# Minibinder design against glycine cleavage system H protein

A lone phenylalanine, on a strand among valines and glutamates, is the only aromatic residue at this site on the glycine cleavage system H protein from Bacillaceae. The binder is a helical miniprotein of 77 residues. All structures and binding effects described here are computed, not measured.

Target sequence: MYHSKEHLWVKVDNSIATLGITDYAQSTLGEIVFLELPEVGTSTVKDASFGSIESVKITSELFSPINGQIVEVNTELEGSPELVNESPYDKGWLLKVKASNTEEIKELLNAEEYDNYVSKS

Starting binder: MDPLLKQLRNDRRLMRNMLQEASDEEAEIIKRLMKALNILIEEVESGEDREEIKRKIREAFREFLEEMEAWEERESQ

Predicted structure:
Amino acid sequence: MYHSKEHLWVKVDNSIATLGITDYAQSTLGEIVFLELPEVGTSTVKDASFGSIESVKITSELFSPINGQIVEVNTELEGSPELVNESPYDKGWLLKVKASNTEEIKELLNAEEYDNYVSKS
Amino acid sequence: MDPLLKQLRNDRRLMRNMLQEASDEEAEIIKRLMKALNILIEEVESGEDREEIKRKIREAFREFLEEMEAWEERESQ
């Protein structure tokens, strides 16, 4: 599992990358009340905003860790946005993206590197 | 922007603002309306029947107002 400095996790299976926010991010944001996610077929661009996430306290943009094309969006979050808080690495996933170049994913932070990054912030 | 979509997004923003200062019981009532608004926004965006969407909006707000009035009555006792 890989991580961006913008607090997204990336899990890859056969060029399909599943994206979500980390446990650190959901805890920092607080209770999630809605998300604005793009449609299937939209392209993602590394380090560009693809949507937004809103909690009771904070609105934050979501930045893509990778280039690719969205093949699936988690539509359960429309009625149950709290899944992002309750299950950030499982039920709370946001997008599935067909990665343009799976080698760029290896440039992201592994778990240890991410933990160090978050602890120094 | 679609005027109905603009209305629903404004309503959701207002509910989020109310949620920031809500008590626990009040917050649950507001969150139920917000979940309904999330679904209705998606229905507008996907081109569902607009008269049916409008009917659902009226029902969601009717239920919200009834719940808020009941909560307010409990608080006054």

Each mutant is made from, and compared with, the best design so far, called the template. Mutations are always in the binder.

## 1. Q20→V

Q20, in the binder's first helix, rests against target V56 and hydrogen bonds to its backbone. The calculation is indifferent to the swap, and Q20 stays. Valine only grazes V56, and binder R16 loses a hydrogen bond to the backbone of target I58, suggesting that these contacts contribute little.

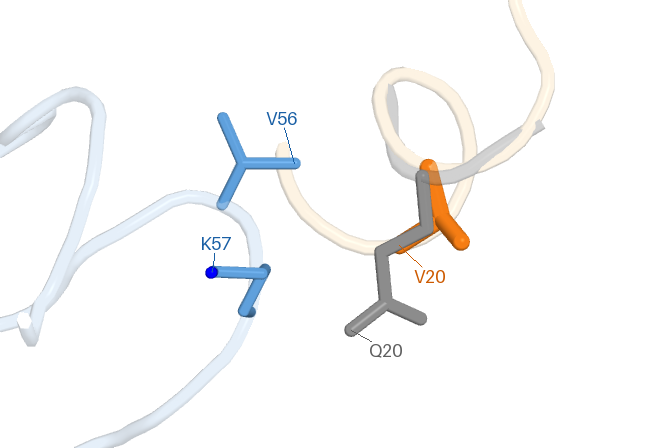
Q20→V near target V56 and K57, with the old side chain in gray, the new one in orange and target residues in blue. Throughout, dashed lines are the polar contacts of just the one model drawn; a bond that most other predictions lack is treated as absent in the text.

## 2. N38→E

In the second helix, N38 hydrogen bonds to the backbone of target V33 and E78. Glutamate is disfavored by the calculation, which finds no reliable placement for the mutant. The longer side chain cannot donate hydrogen bonds as the amide does, and its charge probably sits poorly beside E78.

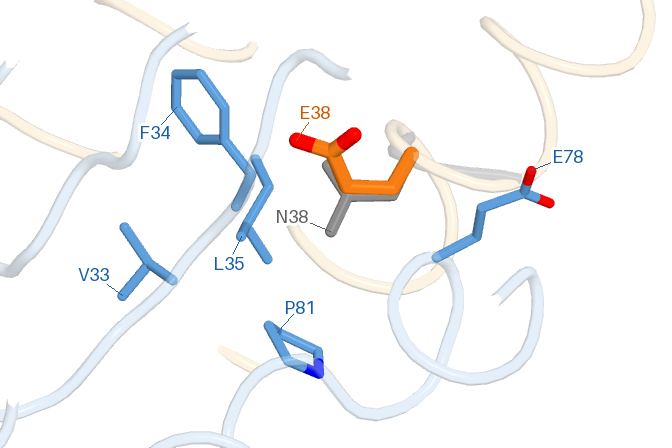
N38→E overlaid on the template's pose, with target V33, F34 and E78.

## 3. N38→D

Aspartate keeps the size of the asparagine that links the backbone of target V33 and E78. The calculation disfavors it too, and the binding pose is uncertain. Since acids of both lengths fall short, the likely problem is the added charge or the missing hydrogen bond donor. N38 stays.

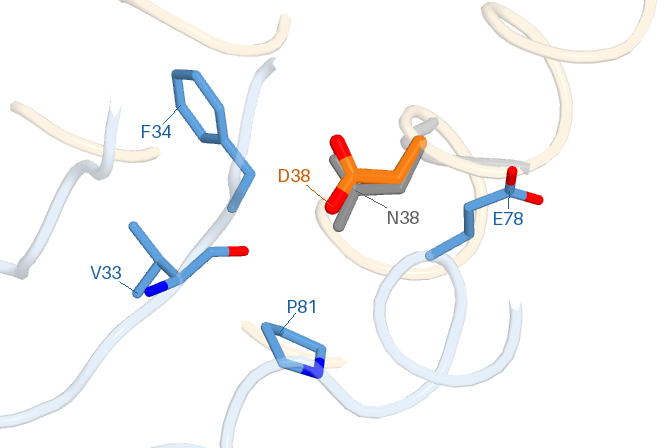
N38→D overlaid on the template's pose, between target V33 and E78.

## 4. R12→A

R12, in the first helix, lies against the target's phenylalanine, F34, and forms a salt bridge with target E36. Trimming it to alanine is disfavored, and no dependable complex emerges. A methyl group presumably can neither cover the ring nor replace the charge pairing.

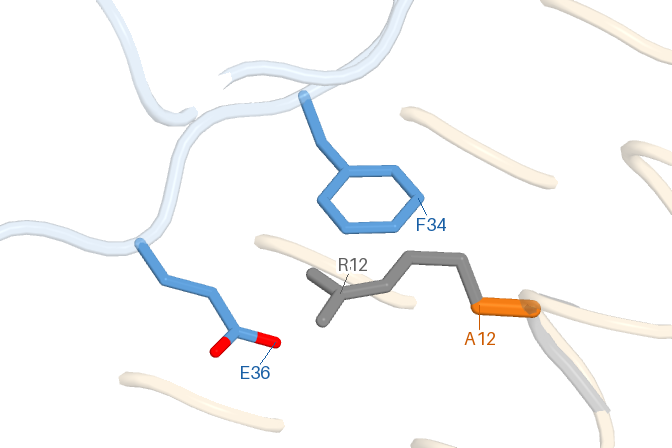
R12→A overlaid on the template's pose, beside target F34 and E36.

## 5. S46→R

S46, in the second helix, has no consistent contact with the target. The calculation favors arginine, and this mutant becomes the template. R46 forms a salt bridge with target E78, and binder I39 settles against the same glutamate, while binder R16 loses its bond to the backbone of target I58. The gain likely comes from reaching an acid too distant for serine.

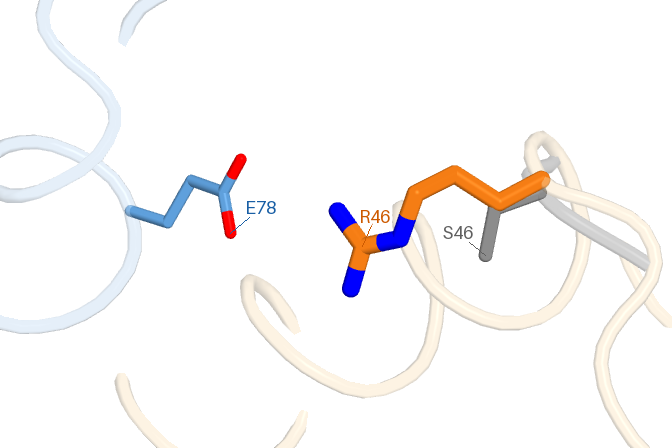
S46→R with target E78.

## 6. R16→N

From the first helix, R16 makes a salt bridge with target E54 and hydrogen bonds to the backbone of target S55 and K57. Asparagine is strongly disfavored, so the template stands. The mutant cannot be placed with confidence. Although polar, asparagine may lack the reach or shape to engage this stretch of backbone.

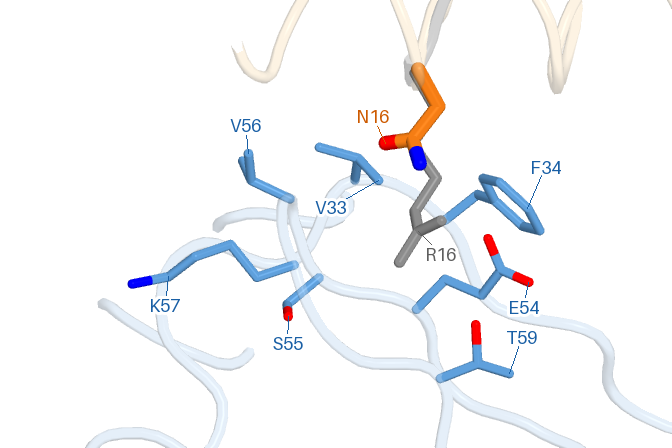
R16→N overlaid on the template's pose, with target F34, E54, S55 and K57.

## 7. E45→K

E45, in the second helix, holds a negative charge close to that of target E36. Reversing it is strongly favored by the calculation, and K45 is carried forward. The lysine only brushes target E36 and L37, so the benefit probably comes from relieving repulsion and complementing an acidic surface. A mutation can matter greatly without making a close contact.

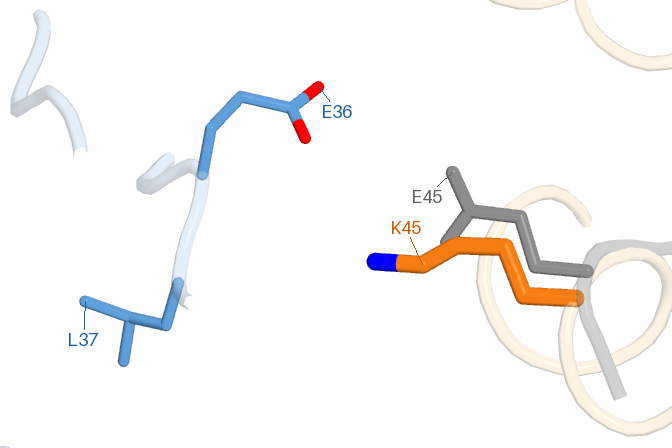
E45→K near target E36 and L37.

## 8. E42→G

E42, also in the second helix, presses against target E78, again putting like charges together. Glycine is favored and joins the template. It hardly meets E78, while binder K45 gains a hydrogen bond to the backbone of target L37. Removing the repulsion apparently outweighs both the lost packing and glycine's usual cost to helix stability.

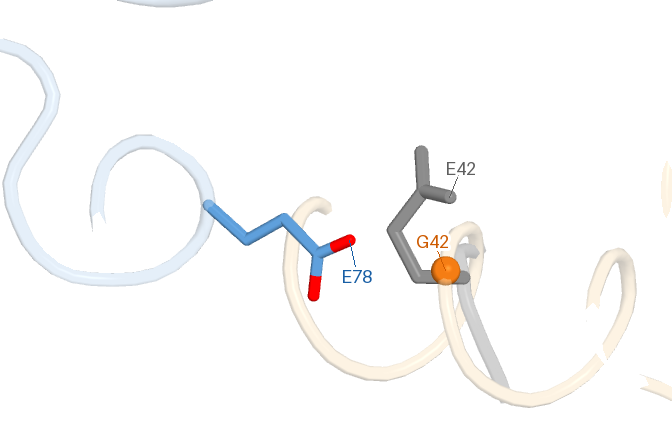
E42→G beside target E78.

## 9. Q20→F

Q20 still hydrogen bonds to the backbone of target V56. Phenylalanine is neither favored nor disfavored, leaving the template unchanged. The ring gives up that bond and leans on target K57 instead. Together with the valine mutant, this suggests a tolerant position whose hydrogen bond is dispensable.

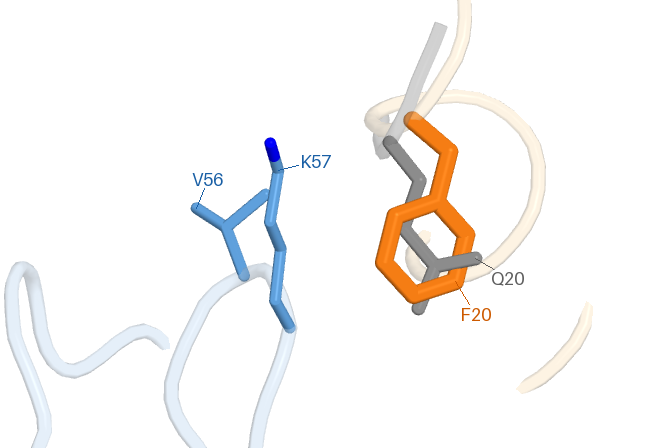
Q20→F with target V56 and K57.

## 10. K35→D

K35, in the second helix, runs along target G79 and P81 and forms a salt bridge with target E82. The calculation strongly disfavors aspartate and yields no trustworthy pose. A short acid would likely lose the packing and turn attraction to E82 into repulsion.

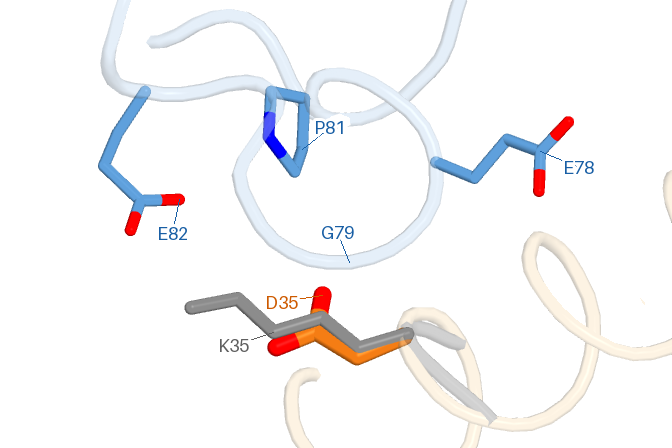
K35→D overlaid on the template's pose, with target G79, P81 and E82.

## 11. R46→K

Lysine preserves the positive charge with which R46 pairs with target E78. The exchange is disfavored, and arginine stays. K46 finds no lasting partner, and a new salt bridge between binder K45 and target E36 does not compensate. Arginine's extra reach and broad guanidinium group seem to matter beyond charge alone.

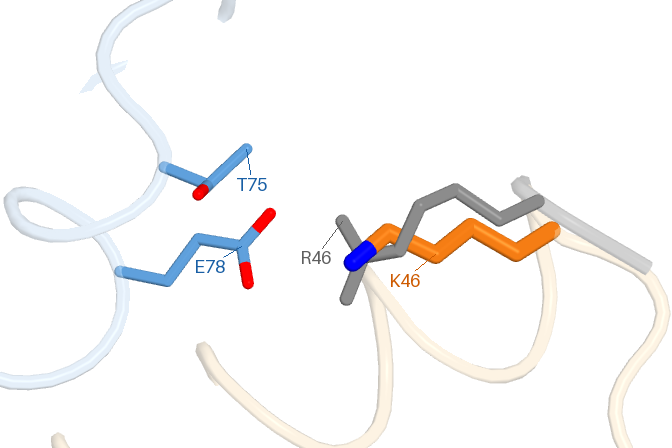
R46→K near target T75 and E78.

## 12. R16→H

In the current template, R16 contacts target F34, pairs with target E54, and hydrogen bonds to target T59 and the backbone of S55. Histidine is favored by the calculation and is carried forward. H16 keeps the F34 contact and bonds to the backbone of target S55 and V56, while binder K45 gains packing against target E39. The salt bridge from this position thus appears dispensable, perhaps because a compact polar ring fits well between the phenylalanine and the backbone.

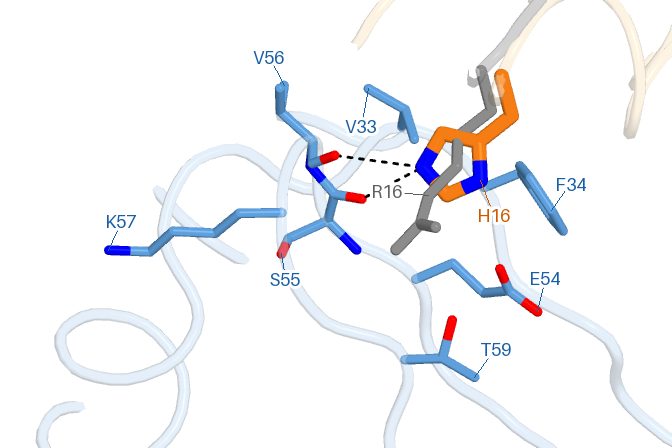
R16→H among target F34, E54, S55, V56 and T59.

## 13. K31→E

Binder K31, in the second helix, lies against target E31, which happens to share its number, and forms a salt bridge with it. The charge reversal is strongly disfavored, leaving the binder without a well-defined pose. Repulsion between facing glutamates is the likely cause, and K31 is retained.

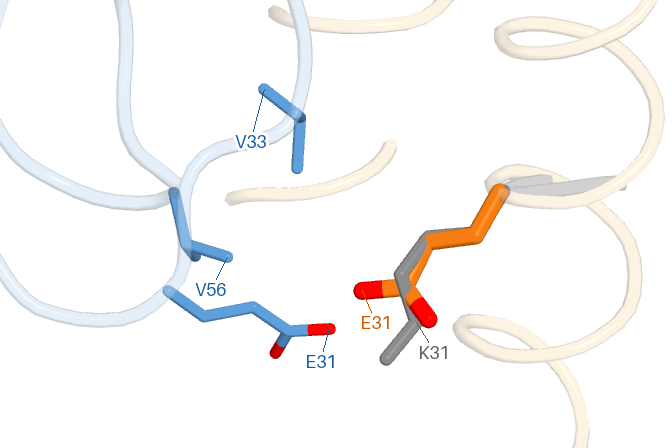
Binder K31→E overlaid on the template's pose, with target E31, V33 and V56.

## 14. E63→Q

E63 sits in the third helix and makes no persistent target contact. The calculation shows no real preference, so the mutation is not kept. Glutamine does not engage the target either. Removing a negative charge seems to help only where it lies near the target's acids.

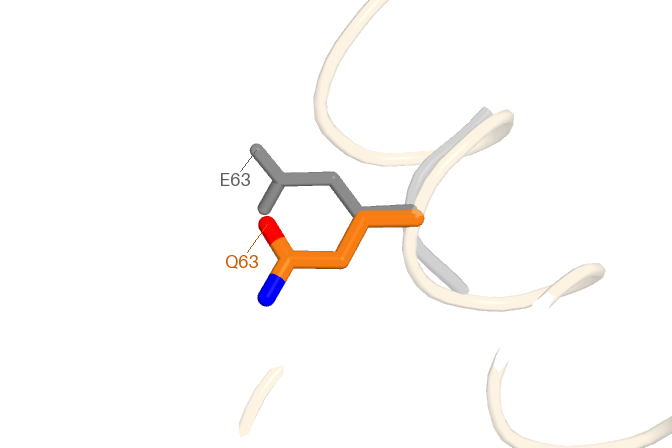
E63→Q, with no target residue close enough to be drawn.

## 15. R12→Y

An aromatic side chain replaces the arginine that covers target F34 and pairs with target E36. This mutant is strongly disfavored, and its placement is unresolved. Tyrosine could in principle stack on F34, but like alanine it cannot form the salt bridge. Its rigid ring may also fit poorly, though no contacts are available to explain the size of the loss.

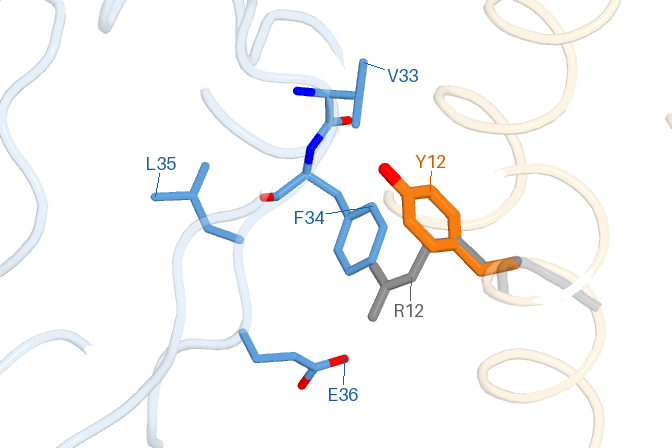
R12→Y overlaid on the template's pose, beside target F34 and E36.

## 16. R46→I

Isoleucine puts a branched hydrocarbon where R46 bridges to target E78. The calculation strongly disfavors it. I46 makes no stable target contact, binder I39 loses its packing against E78, and binder K35 comes away from target G79 and P81. These wider losses suggest that arginine helps seat the second helix.

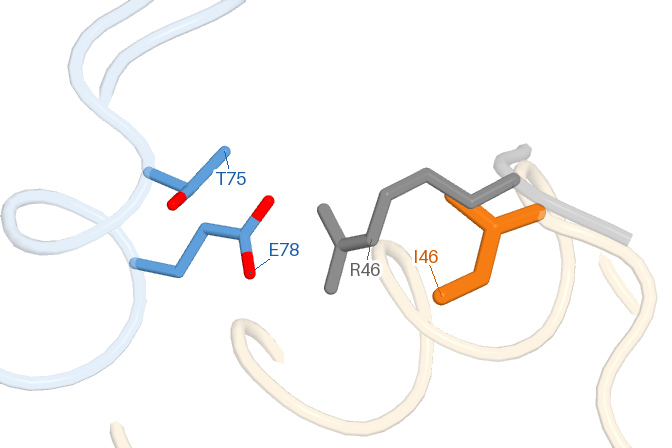
R46→I near target T75 and E78.

## 17. K35→L

K35 meets target G79 and P81 along its chain and target E82 with its charge. Leucine is strongly disfavored by the calculation. It keeps only the P81 contact, although binder H16 gains packing against target E54. As both an acid and a hydrophobic residue fare badly here, the salt bridge is probably central to lysine's role.

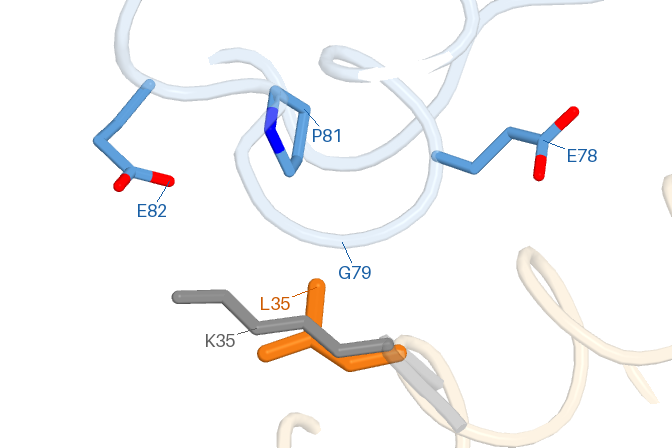
K35→L with target G79, P81 and E82.

## 18. H16→V

H16 rests on target F34 and hydrogen bonds to the backbone of target S55 and V56. The calculation strongly disfavors valine, which only skims target V33, E54 and V56. The surrounding interface also shifts: binder R12 trades target E36 for E54, binder L19 leaves V56, and binder M34 leaves F34 as binder N38 and I41 move against it. Valine's side chain cannot hydrogen bond, which may cost the first helix its anchor.

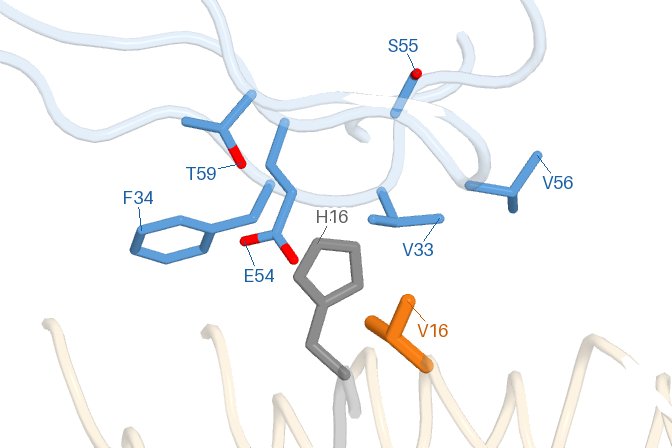
H16→V among target V33, F34, E54, S55 and V56.

## The best design

The best design in the series is mutant 12, carrying R16→H + E42→G + E45→K + S46→R. It is strongly favored over the start by the calculation, and its interface is predicted with confidence.

Final binder: MDPLLKQLRNDRRLMHNMLQEASDEEAEIIKRLMKALNILIGEVKRGEDREEIKRKIREAFREFLEEMEAWEERESQ

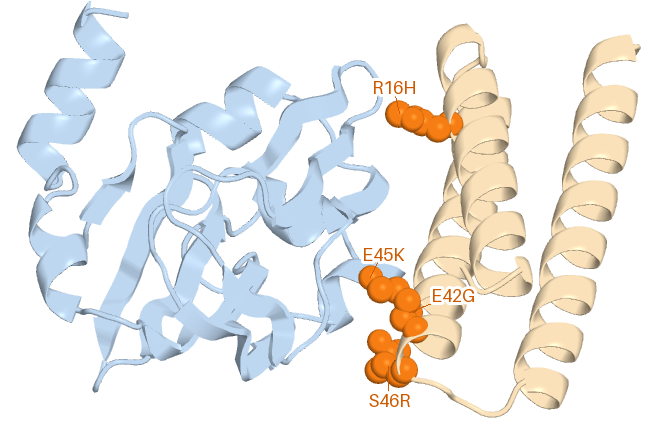
The final complex, with the target in pale blue, the binder in pale orange and side chains that differ from the start as orange spheres.

## What this target wants from a binder

The predictions favor close packing and backbone hydrogen bonds at the center of the site. Binder R12, H16 and M34 gather around target F34, and binder L19 covers target V56, though L19 and M34 are not tested by mutation. Position 16 does best with histidine, followed by arginine, while asparagine and valine are strongly disfavored. Position 38 prefers asparagine, bonded to the target's backbone, over either acid.

Around that center, the predictions favor positive side chains facing the target's glutamates: binder R12 with target E36, binder K31 with target E31, binder K35 with target E82, and binder R46 with target E78. Shape appears to count as well, since lysine does not substitute for arginine at 46. Binder R9 and R13 also pair with target E36 and E54 in the final model, but their contributions are untested.

For predicted binding, avoid acids at binder positions 31, 35, 38, 42 and 45, and avoid trading the salt bridges at 12, 35 and 46 for uncharged side chains. Lysine suits 45, and even glycine is preferable to glutamate at 42. Positions 20 and 63 tolerate the replacements tried, with no predicted gain.